Student: A phenylalanine stands out on one helix of this site, with an arginine a turn away. What are the proteins?

Tutor: The target is bacterial holo-[acyl-carrier-protein] synthase, and the binder is a nanobody. Every structure and outcome here is predicted, with no binding measurements behind it.

Student: Then here is the target: MIVGMGIDIVEVARVEALWRENPEAFTRRAFTDIEITYCTGRERPAQHLAARFAVKEAALKALGTGWAQGLGLRDVEVLRDEAGKPSLRLLGAAKTRADALGVTATHVSLSHTEHYACATVILEVR

And the starting binder, numbered sequentially rather than by an antibody scheme: EVQLLESGGGLVQPGGSLRLSCAASGRTFSLYTTGWFRQAPGKGREFVATIGMLGSNTYYGDSVKGRFTISRDNSKNTAYLQMNSLRAEDTAVYYCAAKDGFRLIGVSAEYYEYWGQGTQVTVSS

Structure prediction before any mutation:
């Protein structure tokens, strides 16, 4: 049973502008160390940061729009599995919220071009 | 710290349109979520709309969805509320508010740290 779904689209240039204008604040407050290490090791870091930003936004939407739970962007961590496929780890308040919803499975898909990144997140109770 | 100043309120006939502006002073406007709330006489403060740091993550109260559009221009440190198809029940003082952009966009006023003085919108024949 699907208990949450979210989608988000971001402009890569807008993410890059935030990053370049506020590099410490943006990276440390939006991303985990695992995510920063991966993204900044890529040839085009802004595209990868934008994709993860879109995943985080989509995941927070899937957990509940308008619910004032104090959920933050760093509560959603984008990882890669053995085959290199994106996956999610929910932390802190996001994990607490997901547990309260009975979530047992998460699904994520993301894509990006030079100019846009998009992501969708589905939360299931199995 | 950020200071917020609303403008664009006024008197308008039902069915008309207004565009509210929220001018922010502060070097960190781009790192804030910006929202609009309204308060009619004798009523509590009502959530209207909110927009995240990048401008793509927007939420609307049910009473205004489809009629109002929130937007932002970080280069001008300004957020906007385009109000179309105005009704008498939209009459209120409209407040701009801001909160930490790295947290979920909540609809509760208690999560917003900074507030403008408000601008009056009156919808009357």
């Amino acid at each position: 049973m699907i208990v949450g779904m979210g989608i988000d689209i971001v402009e890569v240039a807008r993410v890059e502008a935030l990053w370049r204008e506020n590099p410490e604040a943006f990276t440390r407050r939006a991303f985990t160390d695992i995510e920063i290490t991966y993204c900044t090791g890529r040839e085009r870091p802004a595209q990868h940061l934008a994709a993860r930003f879109a995943v985080k936004e989509a995941a927070l939407k899937a957990l509940g729009t308008g619910w004032a739970q104090g959920l933050g962007l760093r509560d959603v961590e984008v990882l890669r599995d053995e085959a290199g496929k994106p996956s999610l780890r929910l932390l802190g308040a996001a994990k607490t919220r997901a547990d309260a919803l009975g979530v047992t499975a998460t699904h994520v898909s993301l894509s990006h071009t030079e100019h846009y990144a998009c992501a969708t997140v589905i939360l299931e109770v199995r | 710290e950020v200071q917020l100043l609303e403008s664009g309120g006024g008197l308008v006939q039902p069915g008309g349109s207004l565009r509210l502006s929220c001018a922010a002073s502060g070097r960190t406007f781009s790192l804030y979520t910006t929202g609009w709330f309204r308060q009619a006489p004798g009523k509590g403060r009502e959530f209207v709309a909110t927009i995240g740091m990048l401008g793509s993550n927007t939420y609307y109260g049910d009473s205004v969805k489809g009629r109002f559009t929130i937007s932002r221009d970080n280069s001008k440190n300004t957020a906007y509320l385009q109000m179309n198809s105005l009704r008498a029940e939209d009459t209120a003082v409209y407040y701009c508010a801001a909160k930490d952009g790295f947290r979920l966009i909540g609809v509760s006023a208690e999560y917003y740290e900074y507030w403008g003085q408000g601008t009056q919108v009156t919808v009357s024949s």

Each trial edits the parent, the best binder so far. What does leucine in place of Phe102 do?

Tutor: This CDR3 ring rests on the target's Phe26, Arg29 and Ala30, while its backbone hydrogen-bonds to Leu73. The edit is predicted to weaken binding greatly. Leucine only grazes target Gly72 and Leu73, probably because its shorter, branched side chain fits the helical patch poorly.

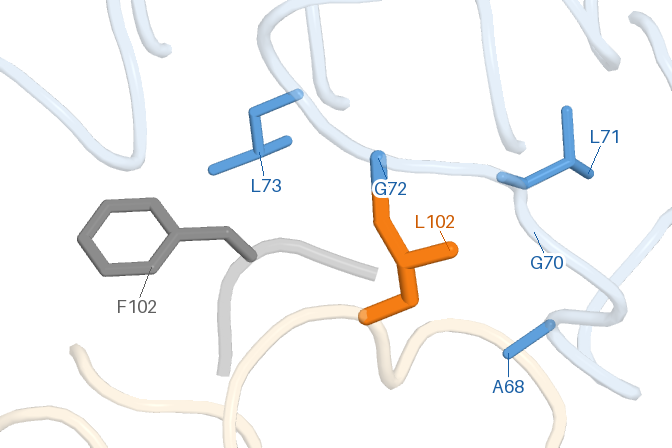
Leucine in place of Phe102 near target Gly72 and Leu73, with the old side chain gray, the new orange and target residues blue. These views use one predicted model apiece and draw its polar contacts as dashes; only those that persist from model to model count as bonds in the text.

Student: And tyrosine in place of Leu54, in CDR2?

Tutor: Leu54 lies against target Val10, Arg14, Val15, Leu18 and Phe53, with a backbone hydrogen bond to Arg14. Predicted binding weakens. Tyrosine bonds to the target's Glu11 backbone but loses Leu18, so the ring may be too bulky here.

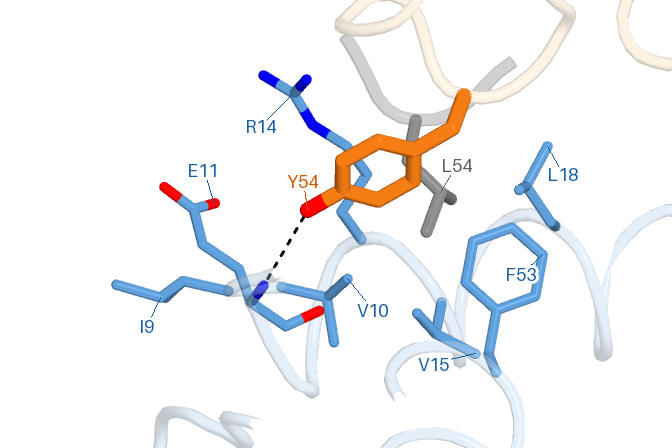
Tyrosine in place of Leu54, with target Glu11, Leu18 and Phe53.

Student: What about valine in place of Leu31, with proline in place of Tyr59?

Tutor: Leu31, in CDR1, touches target Asn22, and Tyr59 brushes target Lys61 and Thr65. The pair is predicted to weaken binding. Valine keeps Asn22, while proline makes no lasting contact. Proline might strain the strand by CDR2, but neither edit is isolated.

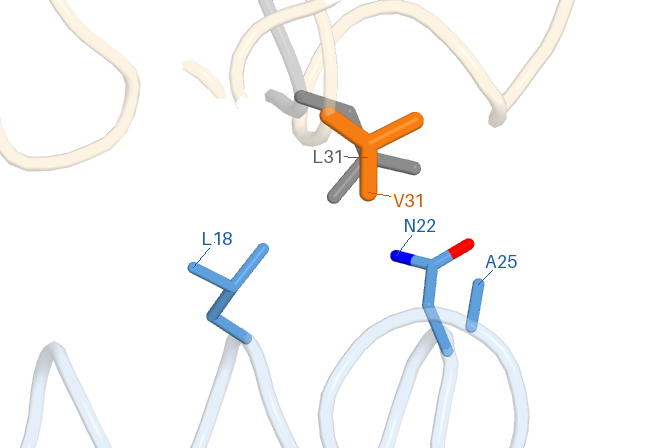
Valine in place of Leu31, beside target Asn22.

Student: Suppose we have asparagine in place of Leu31, serine in place of Phe102, valine in place of Leu104 and tyrosine in place of Val107?

Tutor: Leu31 and Phe102 have the contacts described. Leu104 packs against target Leu60 and Leu71, pairing backbones with the latter, and Val107 has no steady partner. Predicted binding falls sharply, and no reliable pose emerges. Shrinking three hydrophobic contact residues together is a plausible cause.

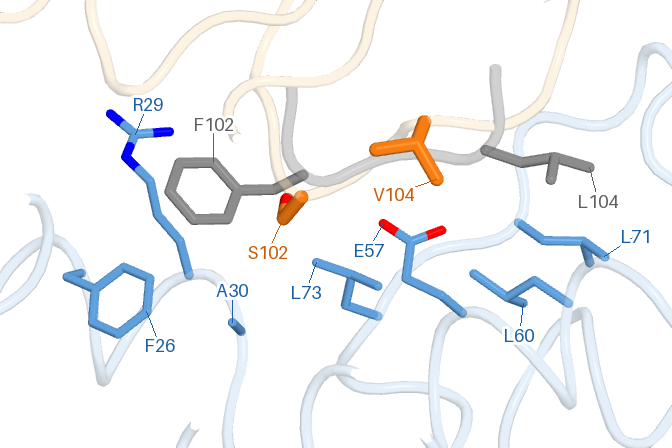
Serine in place of Phe102 and valine in place of Leu104, with target Phe26, Leu60 and Leu71.

Student: How about arginine in place of Asp100, leucine in place of Phe102, glycine in place of Ser108 and arginine in place of Tyr111?

Tutor: Asp100 forms a salt bridge with target Arg29, which Phe102 also touches. Ser108 has no consistent contact, and Tyr111 skims target Gln69. These edits are predicted to weaken binding severely, leaving the pose uncertain. Arg100 might repel Arg29, though Leu102 is already costly alone.

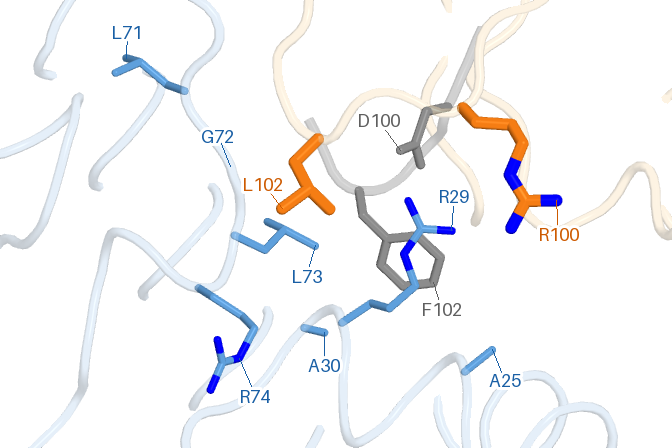
Leucine in place of Phe102 and arginine in place of Asp100, overlaid on the parent's pose near target Arg29.

Student: And threonine in place of Ser30, with tyrosine in place of Leu31?

Tutor: Ser30 lightly touches target Leu18, Glu21 and Asn22, and Leu31 reaches only Asn22. The pair is predicted to strengthen binding and becomes the parent. Threonine settles against Glu21. Tyrosine spreads across the target's Leu18, Glu21, Asn22 and Phe26, hydrogen-bonding to the backbones of Leu18 and Asn22. A ring with a polar tip seems suited to this mixed surface, although both edits may contribute.

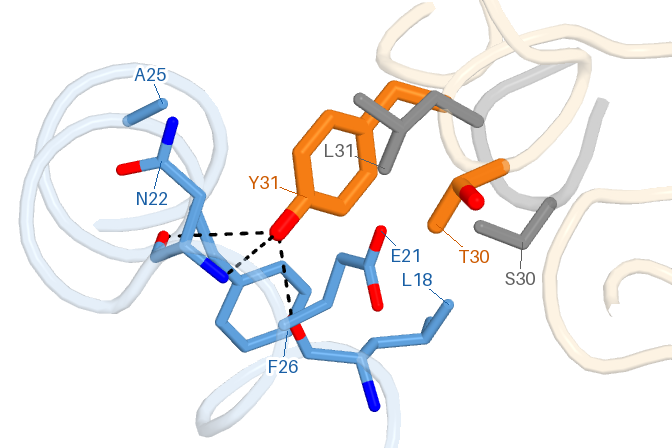
Tyrosine in place of Leu31 and threonine in place of Ser30, with target Leu18, Glu21, Asn22 and Phe26.

Student: What comes of serine in place of Thr30, alanine in place of Leu54, proline in place of Leu104 and phenylalanine in place of Tyr111?

Tutor: Thr30 contacts target Glu21, Leu54 covers the patch around Val15 and Phe53, Leu104 meets Leu60 and Leu71, and Tyr111 now rests on Gln69. Predicted binding strengthens, so all four edits carry forward.

Serine hydrogen-bonds to Glu21, alanine keeps only Phe53, proline keeps both leucines without the backbone bond, and phenylalanine just grazes Gly66 and Gln69. Elsewhere, binder Thr28 reaches target Glu21, and binder Ser56 and Asn57 bond to target Ile9 and Asp8 respectively. The loops may seat better, but no single edit can take the credit.

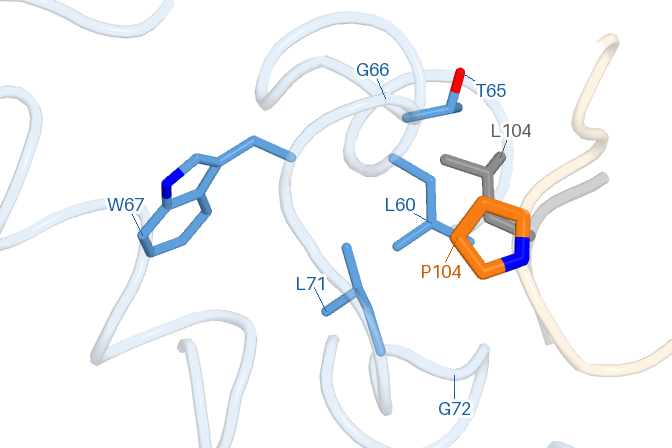
Proline in place of Leu104, with target Leu60 and Leu71.

Student: What of asparagine in place of Tyr31, with glutamate in place of Asn57?

Tutor: Tyr31 holds target Leu18, Asn22 and Phe26, while Asn57 hydrogen-bonds to target Asp8 and Lys61. A large loss of binding is predicted. Asn31 hardly reaches the target. The new glutamate forms a salt bridge with Lys61 but lies close to the target's Asp8 and Glu57. Charge repulsion and the missing ring could both matter.

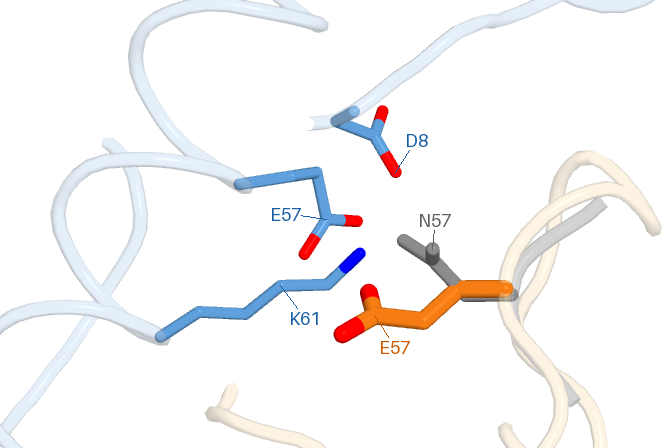
Glutamate in place of Asn57, among target Asp8, Glu57 and Lys61.

Student: And leucine in place of Tyr31, with leucine in place of Ile105?

Tutor: Tyr31 has those same contacts, and Ile105 only brushes target Thr65. This trial is predicted to weaken binding. Leu105 gains a backbone bond to target Gly66, but Leu31 keeps just Asn22, and binder Thr28 and Ser30 lose target Glu21. The reduced CDR1 contact is the likelier cause.

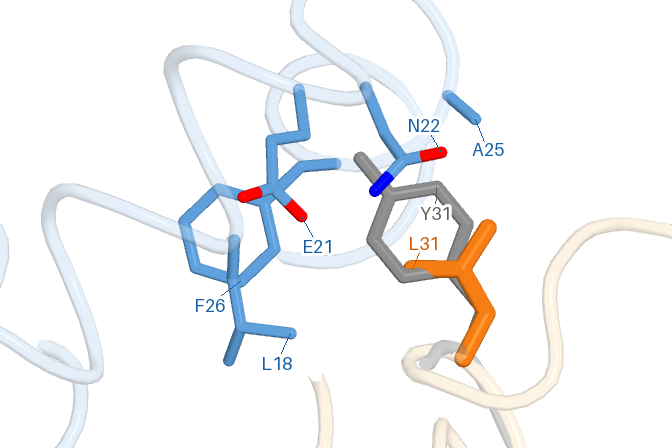
Leucine in place of Tyr31, with target Glu21, Asn22 and Phe26.

Student: Take valine in place of Ser56, methionine in place of Phe102, tyrosine in place of Arg103 and tyrosine in place of Pro104.

Tutor: Ser56 bonds to the target's Ile9 backbone, Phe102 sits on the Phe26 patch, Arg103 touches Gly70, and Pro104 meets Leu60 and Leu71. The set is predicted to weaken binding substantially. Valine loses the hydrogen bond, yet methionine keeps the ring's partners. Tyr103 covers target Gly70 through Gly72, and Tyr104 reaches Leu60, Lys61 and Gly64. These contacts don't explain so large a drop.

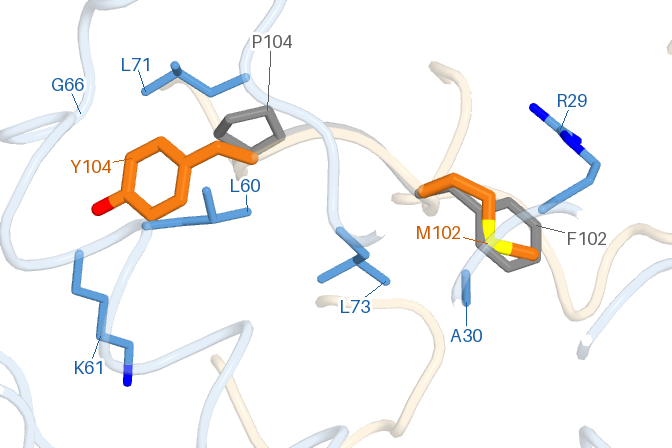
Methionine in place of Phe102 and tyrosine in place of Pro104, with target Arg29, Leu60 and Leu71.

Student: What does methionine in place of Tyr31 do alone?

Tutor: Tyr31 supplies two hydrogen bonds and packing that extends to target Phe26. Binding is predicted to weaken. Methionine touches only target Asn22, and binder Thr28 loses target Glu21. This isolates position 31 and suggests that hydrophobic bulk cannot replace the ring and its hydroxyl.

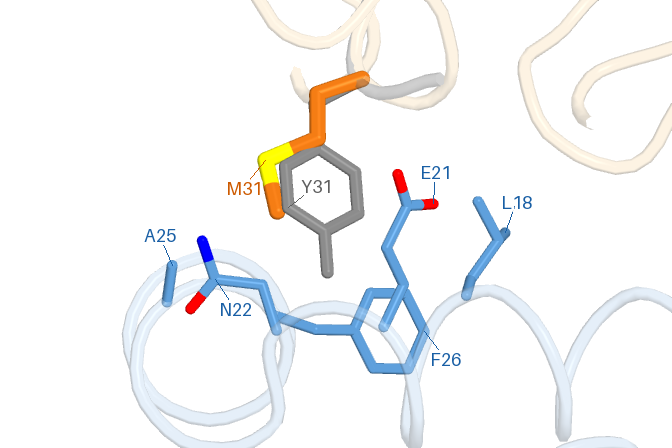
Methionine in place of Tyr31, with target Leu18, Asn22 and Phe26.

Student: And histidine in place of Tyr59?

Tutor: Tyr59 makes glancing contact with target Lys61. Predicted binding is essentially unchanged, and the parent stays. Histidine finds no steady partner, and binder Asn57 loses its bond to target Asp8, so both contacts probably contribute little.

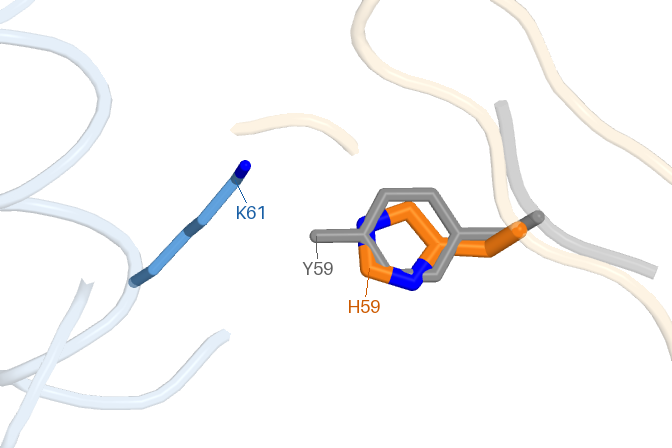
Histidine in place of Tyr59, near target Lys61.

Student: What about valine in place of Ala54, isoleucine in place of Asp100, leucine in place of Phe102 and lysine in place of Arg103?

Tutor: Ala54 touches target Phe53, Asp100 pairs with Arg29, Phe102 lies against the Phe26 patch, and Arg103 contacts Gly70. Much weaker binding is predicted, with no dependable pose. Leu102 may account for much of that, and isoleucine cannot form the salt bridge.

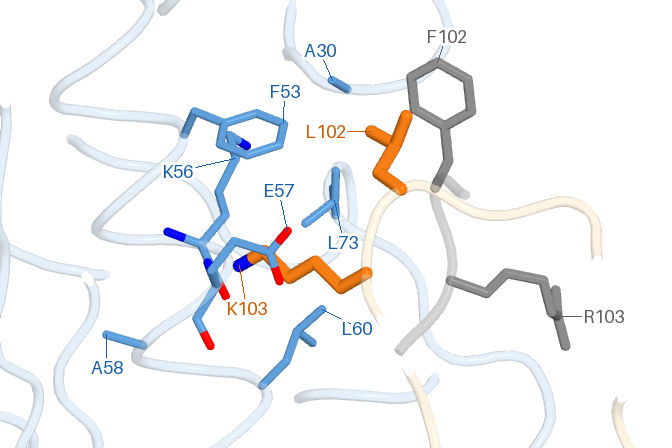
Leucine in place of Phe102 and lysine in place of Arg103, overlaid on the parent's pose with target Ala30, Leu60 and Leu73.

Student: And lysine in place of Tyr31, with isoleucine in place of Pro104?

Tutor: Tyr31 spans target Leu18 to Phe26, and Pro104 lies against target Leu60 and Leu71. Together the edits are predicted to weaken binding markedly, and the binder cannot be placed with confidence. Losing tyrosine is a likely factor, and isoleucine may also change the loop's shape.

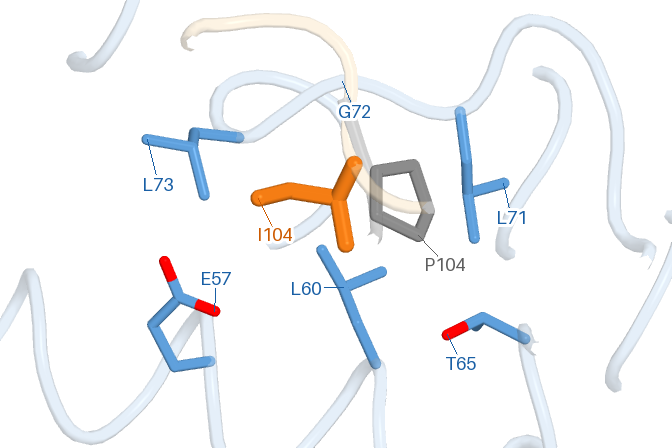
Isoleucine in place of Pro104, with target Leu60 and Leu71.

Student: How does threonine in place of Arg103 fare?

Tutor: Arg103 packs only against target Gly70. The edit is predicted to strengthen binding and is kept. Threonine touches both Gly70 and Leu71, suggesting that a compact side chain fits this target loop more closely. CDR2 also adjusts: Ser56 trades target Ile9 for Asp8 and Val10, while Asn57 loses its bonds to Asp8 and Lys61 and packs against target Glu57.

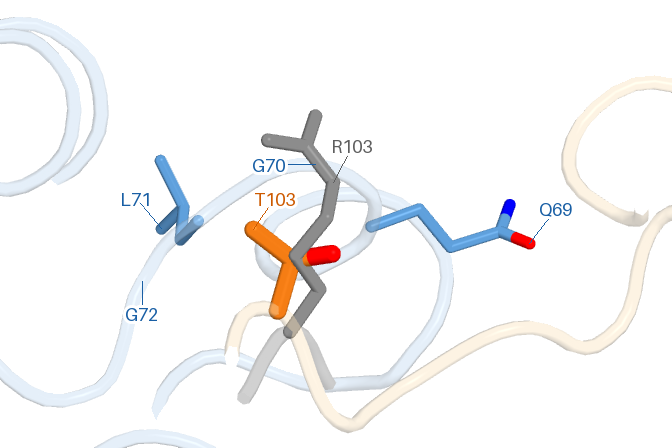
Threonine in place of Arg103, with target Gly70 and Leu71.

Student: Which design is best overall?

Tutor: That one. It carries Tyr31, Ala54, Thr103, Pro104 and Phe111, has a confidently modelled interface, and is predicted to bind far more strongly than the start.

Its sequence is: EVQLLESGGGLVQPGGSLRLSCAASGRTFSYYTTGWFRQAPGKGREFVATIGMAGSNTYYGDSVKGRFTISRDNSKNTAYLQMNSLRAEDTAVYYCAAKDGFTPIGVSAEFYEYWGQGTQVTVSS

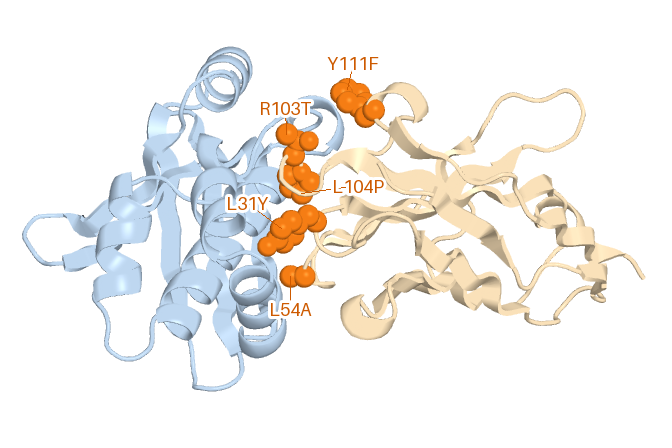
The final complex, with the target pale blue, the binder pale orange and side chains that differ from the start as orange spheres.

Student: So what does this target want from a binder?

Tutor: The predictions favor two aromatic anchors beside target Phe26: Tyr31, whose hydroxyl can reach the target's backbone, and Phe102, which also covers Arg29 and Ala30. They favor compact Thr103 against the target's Gly70 and Leu71. The best design also keeps acidic Asp100 facing Arg29, small polar residues at 28, 30, 56 and 57 facing target acids, and Ala54 and Pro104 on hydrophobic patches, though none of these is isolated as a cause.

The predictions disfavor leucine at 102, tyrosine at 54 and replacing Tyr31 with a nonaromatic residue. Less certainly, they argue against a positive charge at 100 or a negative one at 57.